# Fitting a minibinder to a Paramecium lectin domain

The surface that the binder covers is largely hydrophobic: a helical face rich in aromatic and aliphatic side chains, bordered by tyrosine-bearing loops and an aspartate. It belongs to a jacalin-type lectin domain-containing protein from Paramecium.

Target sequence: MEGKYLPIGKPQGDDFDDGMIDKISRVKIQYNKQNIVAIGIFYEQRQIYKCHNFCANSLSKFYFYVWEEEFVIEKDDYLQQVSGTYDGIYITSLQFVTYNGQSMHFKASCQGESFNIENYGDTFSSCSGSFDRNGLTSLAFKLMPLNWTDIERISNKILLLSYGHHYPQKYIPQFTQYLNYPLN

Starting binder, 68 residues: MSEKEEFKRLIIKARKSYPKDERVQEFLAWLEFAVENGILTVDQGQELLRIVKRYAKWQEEKEKEKKR

The predicted pose of the binder on its target:
């Protein structure tokens, strides 16, 4: 079995499963004051957008403002961490963090227990979960392993952030030079 | 034992675990150099080490599947 299943919450309501292993390039989230109510995922290689919500016609109009925000993951960057809060029924906040340190936090009520899922050498893919009429009740991702090109992109960015924009890219692939060059 | 010394032990173990992958070996040597000389923090080094070990394990699993 490819990729790991990282479930949050308990399935309730209508299930969804994107059913593909591909890099996530955008995350669109709708939320109200209480809960996460919609999730949309763009998959990079397939150029496919999958959007999931429950019909919010009956509730959001009367009690809550609905916000929509989008987190764009750069071409040379990858989701590393998903965190948030779960109140025992609904996911009430979500945060996504990339290997390069970019993040976005979607704050609904933020009620309940915190969860945090990190990975090292994989990225999140294939989103699945469930909604009922009040919000997202479960969420899961399969993992997709990074290839060598992806690792080079991540390591180059970490090194650049350590030394700023003055560090030449050629030094990262020249490991032998570093081993033979005395410092301090 | 200091954090740098523990990191160095982890690097030595990783180099012994994946002897056939030349790119992994070169990356591990660079990683040891970078942490030893303060180019990277120990935490950054450990993160990259976990990433490379995951990649190397995947490559070994793919190699075993090819021989079947």
């Amino acid at each position: 079995m490819e990729g790991k299943y990282l479930p949050i919450g308990k399935p309730q309501g209508d299930d969804f499963d994107d059913g593909m292993i591909d890099k996530i390039s955008r995350v669109k989230i709708q939320y109200n004051k209480q809960n996460i109510v919609a999730i949309g995922i763009f998959y990079e290689q397939r150029q496919i957008y999958k959007c999931h919500n429950f019909c919010a016609n009956s509730l959001s109009k009367f009690y809550f403002y609905v916000w929509e925000e989008e987190f764009v993951i750069e071409k040379d960057d990858y989701l590393q961490q998903v965190s948030g809060t779960y109140d025992g029924i609904y996911i009430t906040s979500l945060q996504f963090v990339t290997y390069n340190g970019q993040s976005m936090h979607f704050k609904a009520s933020c009620q309940g227990e915190s969860f945090n899922i990190e990975n090292y050498g994989d990225t999140f893919s294939s989103c699945s979960g469930s909604f009922d009429r009040n919000g997202l009740t479960s969420l899961a991702f399969k993992l997709m392993p990074l290839n060598w090109t992806d690792i080079e992109r991540i390591s180059n960015k970490i090194l650049l952030l350590s030394y700023g924009h003055h560090y030449p890219q050629k030094y990262i692939p020249q490991f032998t030079q570093y081993l033979n060059y005395p410092l301090n | 034992m200091s954090e740098k010394e523990e990191f160095k032990r982890l690097i030595i173990k990783a180099r012994k675990s994946y002897p056939k992958d030349e790119r992994v070996q070169e990356f591990l040597a660079w990683l040891e150099f970078a942490v030893e000389n303060g180019i990277l923090t120990v935490d950054q080094g450990q993160e990259l080490l976990r990433i490379v070990k995951r990649y190397a394990k995947w490559q070994e699993e793919k190699e075993k599947e090819k021989k079947r």

Every structure, gain, loss and tie described here is computed rather than measured. Each step makes substitutions in the binder and compares the variant with the running best, initially the starting design.

## Helix 3 and the loop before it

Problem: In step 1, what do L48->A and R50->Q do to helix 3?

Solution: The variant scores far below the running best and has no reliable pose. Binder L48 had rested against target S155 and I158, while binder R50 packed against and hydrogen-bonded to target Y120. Both replacements are shorter and may fail to reach those partners.

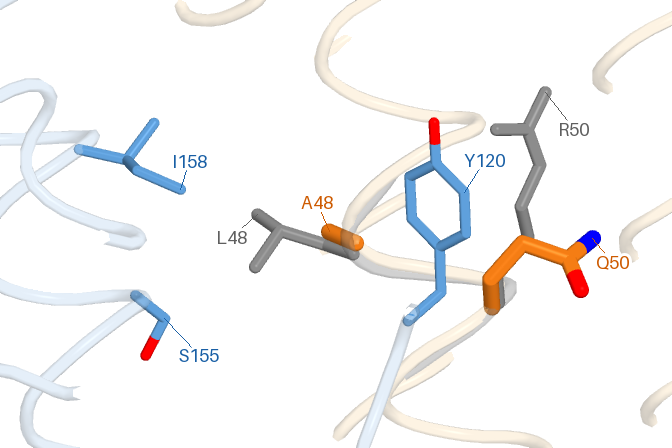
L48->A and R50->Q near target Y120, S155 and I158, with old side chains gray, new ones orange and target residues blue. Here and below, any dashes link polar atoms that lie close in one sampled model; some don't hold up in repeat predictions, and the text doesn't count them.

Problem: Step 2 puts acids in the loop and helix 3 with L40->E and Y55->E. How does it fare?

Solution: The pair is predicted to be severely damaging, and the binder cannot be placed confidently. Its L40 had touched target L159, and its Y55 had covered target N147, W148 and I151. Burying carboxylates against such mostly nonpolar partners is probably costly.

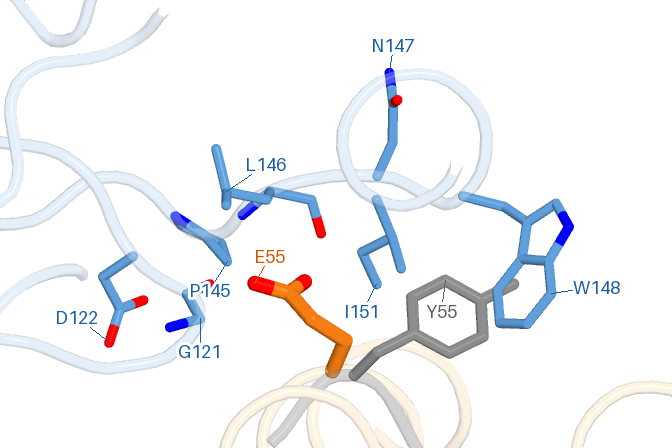
Y55->E beside target N147, W148 and I151.

Problem: What follows in step 3 from F33->H, L48->F, R50->K and W58->Q?

Solution: Together they are predicted to impair binding greatly, leaving no dependable pose. Binder F33 had no steady contact, but W58 lay against target P145. A rigid phenylalanine may also fit poorly where leucine met target S155 and I158, though no single cause can be isolated.

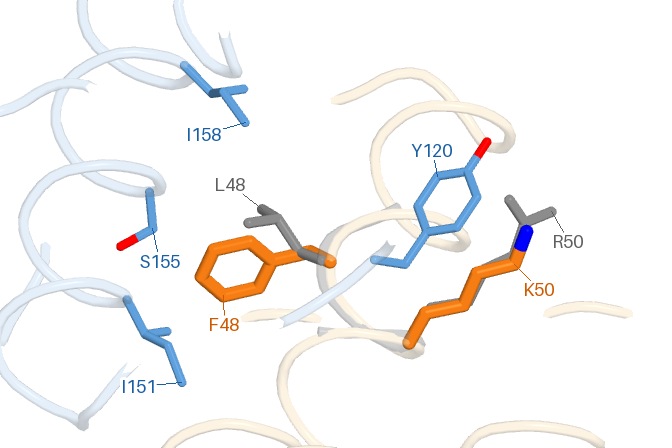
L48->F and R50->K near target Y120, S155 and I158.

Problem: Can helices 2 and 3 accommodate E26->L, F33->P, R50->L and I51->E in step 4?

Solution: This variant falls far below the running best, with its placement uncertain. Binder I51 had nestled among target Y99, Y120, G121 and I151, an unpromising place for a charge. Proline may also disrupt helix 2, and leucine cannot make arginine's hydrogen bond to target Y120.

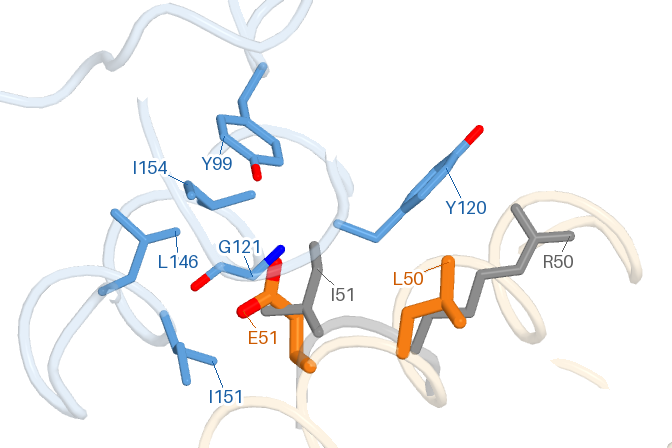
I51->E and R50->L near target Y99, Y120, G121 and I151.

## Around target W148 and Y163

Problem: Step 5 combines R23->E in helix 2 with I39->Q in the loop. What happens?

Solution: A large loss of binding is predicted, and no convincing pose emerges. Binder R23 had leaned on target W148, and binder I39 on target Y163. An aromatic face generally suits a cation or hydrocarbon better than an acid or amide, so either substitution could be responsible.

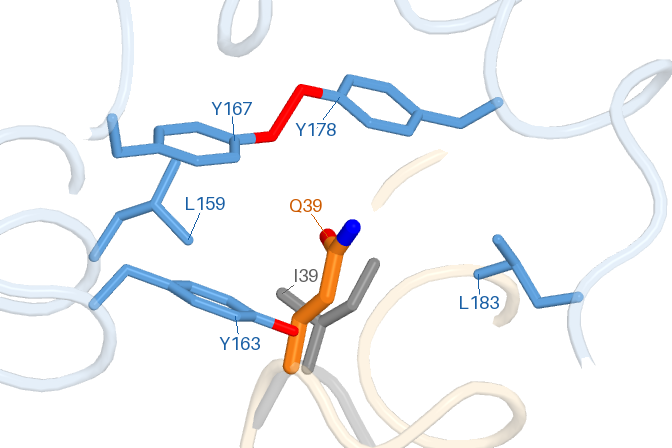
I39->Q near target L159, Y163 and Y167.

Problem: What is the effect of R23->K and E26->S, both in helix 2, in step 6?

Solution: They are predicted to be tolerated, scoring about level with the running best, which stays in place. Lysine keeps a long, positively charged side chain against target W148. Serine touches target F175, where glutamate had no steady contact, but this brings no evident gain.

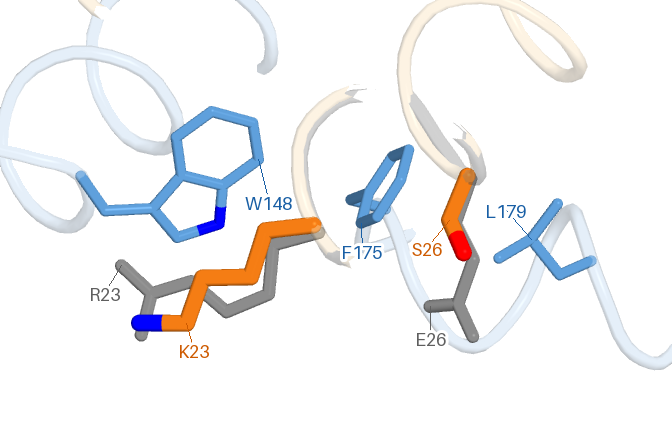
E26->S and R23->K near target W148, F175 and L179.

## The central helix and the tyrosine patch

Problem: How does the binder respond to W30->M, Q44->L, I51->L and R54->N in step 7?

Solution: It scores far lower, and its pose is unreliable. Binder W30 had covered target L159 and F175, Q44 had hydrogen-bonded to target S162, and R54 had formed a salt bridge with target D122. The replacements remove the ring, the amide and the charge, while leucine alters the shape presented to target Y99 and Y120. Any of these could matter.

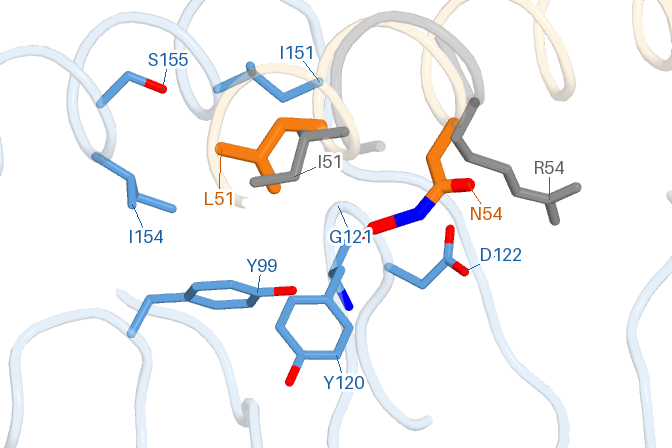
I51->L and R54->N near target Y99, Y120, G121 and D122.

Problem: Step 8 makes E47->R and I51->A in helix 3. Where does it land?

Solution: It lands plainly below the running best, without a trustworthy pose. Binder E47 had only grazed target Q80 and Y99. Alanine probably leaves part of isoleucine's niche empty, although the charge reversal may contribute too.

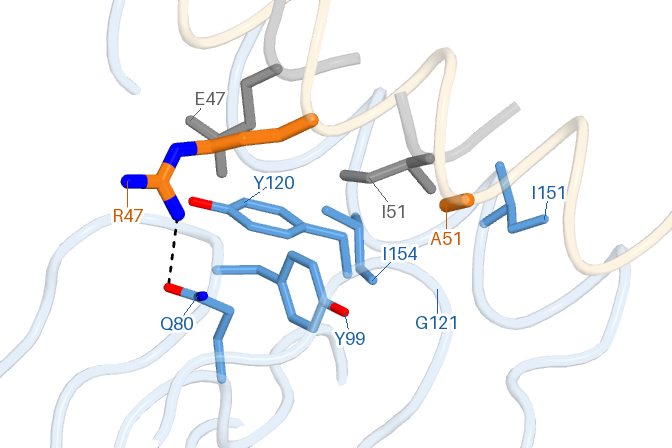
I51->A and E47->R near target Q80, Y99, Y120 and I151.

Problem: What comes of F27->L in helix 2 and L40->F in the loop in step 9?

Solution: The exchange is predicted to be highly damaging, and the binder's position is left in doubt. Its F27 had spanned target W148, S155 and F175, while its L40 met target L159. Both sites remain hydrophobic, which suggests that shape matters at one or both.

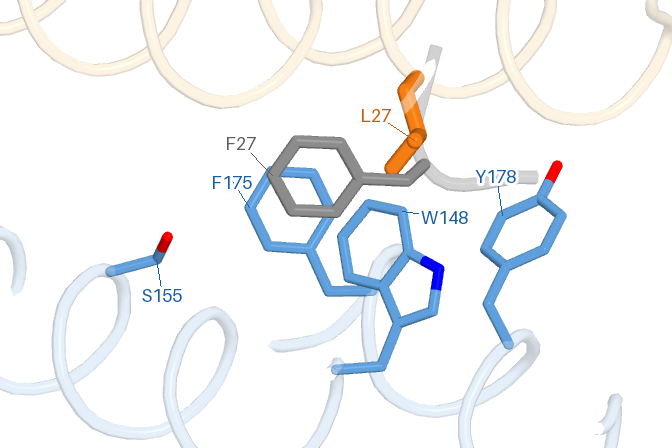
F27->L near target W148, S155 and F175.

Problem: In step 10, how do E26->S in helix 2 and E47->F in helix 3 affect the design?

Solution: They are predicted to improve binding greatly, and the variant becomes the running best. Where glutamate hardly reached the target, binder F47 packs against target Y99, Y120 and I158. Binder S26 has no steady contact, and F27 loses touch with target F175. Since E26->S was part of the tie in step 6, the new ring covering a hydrophobic patch is the likelier explanation.

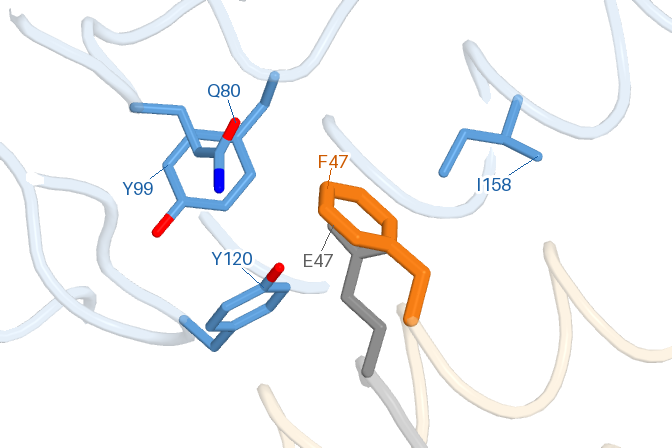
E47->F beside target Q80, Y99, Y120 and I158.

Problem: Step 11 makes R23->K and F27->Y in helix 2. What is the result?

Solution: The pair scores clearly above the running best and is carried forward. Binder K23 stays on target W148. Binder Y27 keeps the ring's contacts with target W148, I151 and S155, trades P173 for F175, and adds a hydrogen bond to S155. Nearby, binder S26 bonds to the backbone of target F175, A29 meets target Y178, and W30 packs on target F175 while losing a backbone bond to target Y171. The added hydroxyl plausibly helps, but it is not tested alone.

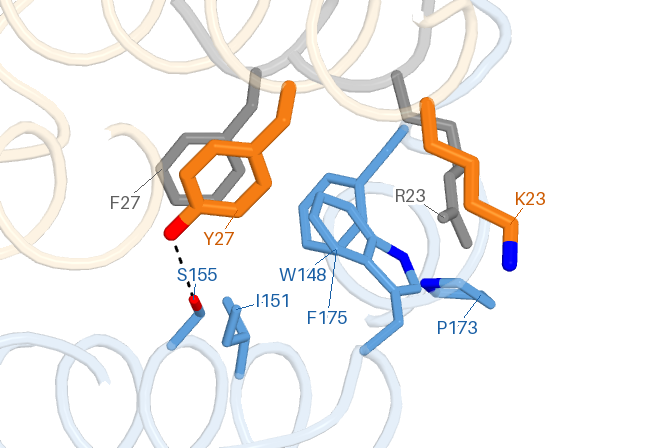
F27->Y and R23->K near target W148, I151, S155 and F175.

## The target's C-terminal region and the interface rim

Problem: What do A34->H in helix 2 and V52->M in helix 3 bring in step 12?

Solution: The score is essentially unchanged, so neither is kept. Unlike alanine, binder H34 reaches target L159, Y167 and Y178, and hydrogen-bonds to Y167. Binder M52 adds target I151 to valine's contact with target W148. Meanwhile, binder R50 loses its hydrogen bond to target Y120. Extra contacts need not make a better design.

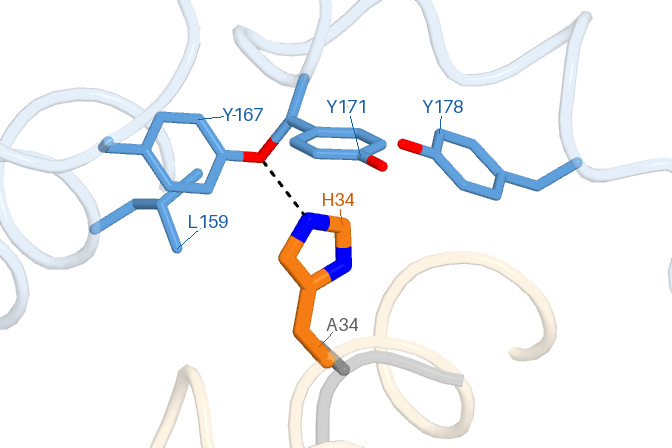
A34->H near target L159, Y167 and Y178.

Problem: Step 13 pairs A34->H with R15->Y in helix 1. How does that compare?

Solution: The combination is predicted to be tolerated without benefit, and the running best stands. Binder H34 again touches target L159 and bonds to target Y167. Tyrosine gives up arginine's packing on target L183 and its bond to the backbone of target Y181. Binder S26 and F33 also lose contact with target L179 and Y178, respectively. Gains and losses may cancel.

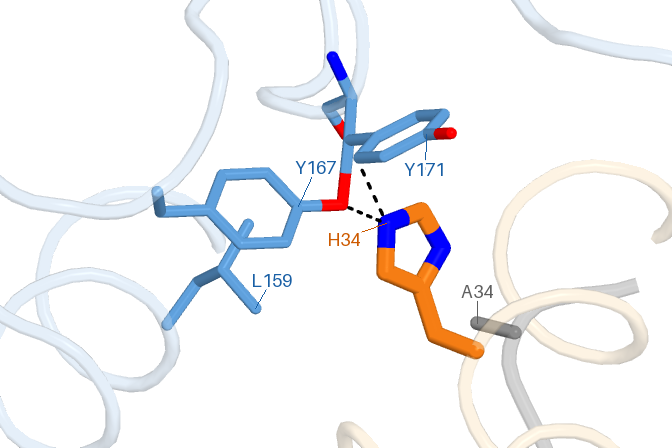
A34->H near target L159, Y167 and Y171.

Problem: What happens in step 14, when K16->R, E32->Y, R50->K and W58->I alter all three helices?

Solution: The set is predicted to be clearly advantageous and becomes the running best. Binder Y32 replaces an acid with a ring against target Y181, and I58 touches target M1 as well as P145. Binder K50 still packs on target Y120, without the hydrogen bond, while R16, like the lysine before it, has no steady contact. In helix 1, I12 gains target L183 and R15 bonds to the backbone of target L179. Better packing at the rim may explain the gain, which belongs to the four together.

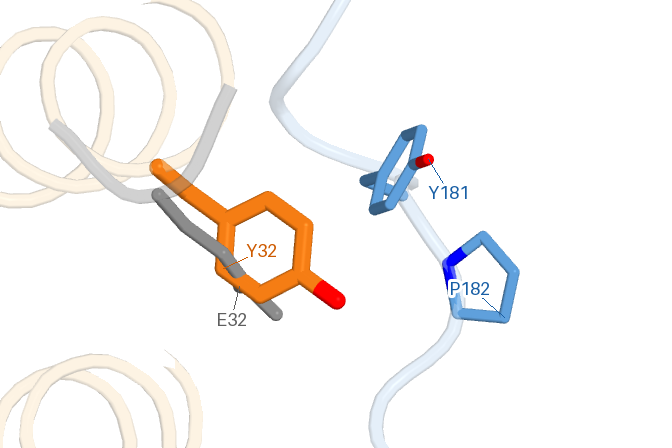
E32->Y beside target Y181 and P182.

Problem: How do I12->M in helix 1 and I51->Q in helix 3 fare in step 15?

Solution: They score far below the running best and are dropped. Binder M12 preserves the contact with target L183. Binder Q51 keeps target G121 and I151 and adds I154, but loses both Y99 and Y120. A polar side chain giving up the tyrosine patch is the more likely cause.

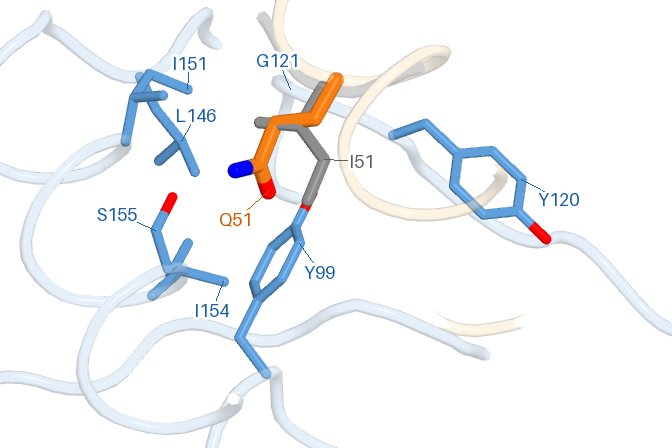
I51->Q near target Y99, Y120, I151 and I154.

## The whole interface

The overall best comes from step 14. It carries K16->R, R23->K, E26->S, F27->Y, E32->Y, E47->F, R50->K and W58->I, scores far above the start, and has a confidently predicted interface.

Final binder: MSEKEEFKRLIIKARRSYPKDEKVQSYLAWLYFAVENGILTVDQGQFLLKIVKRYAKIQEEKEKEKKR

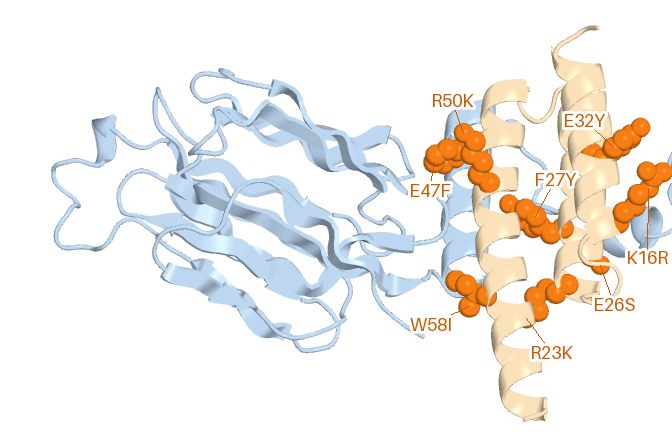
The final complex, with the target pale blue, the binder pale orange and side chains that differ from the start as orange spheres.

The predictions favor phenylalanine at binder position 47 and isoleucine at 51, together covering target Y99 and Y120. Every variant replacing I51 scores lower, though each has other substitutions too. Along the target's central helix, they favor aromatics at binder positions 27, 30 and 55, with Y27 offering a hydroxyl to target S155, and aliphatic side chains at 39, 40 and 48.

At the edges, the favored design keeps binder Q44 for target S162, R54 for target D122, and positive side chains at 23 and 50 for target W148 and Y120. Its Y32 and I58 add nonpolar cover at the rim. The predictions argue against burying acids or amides on the hydrophobic face, shrinking or reshaping well-fitted side chains, and placing proline within a helix.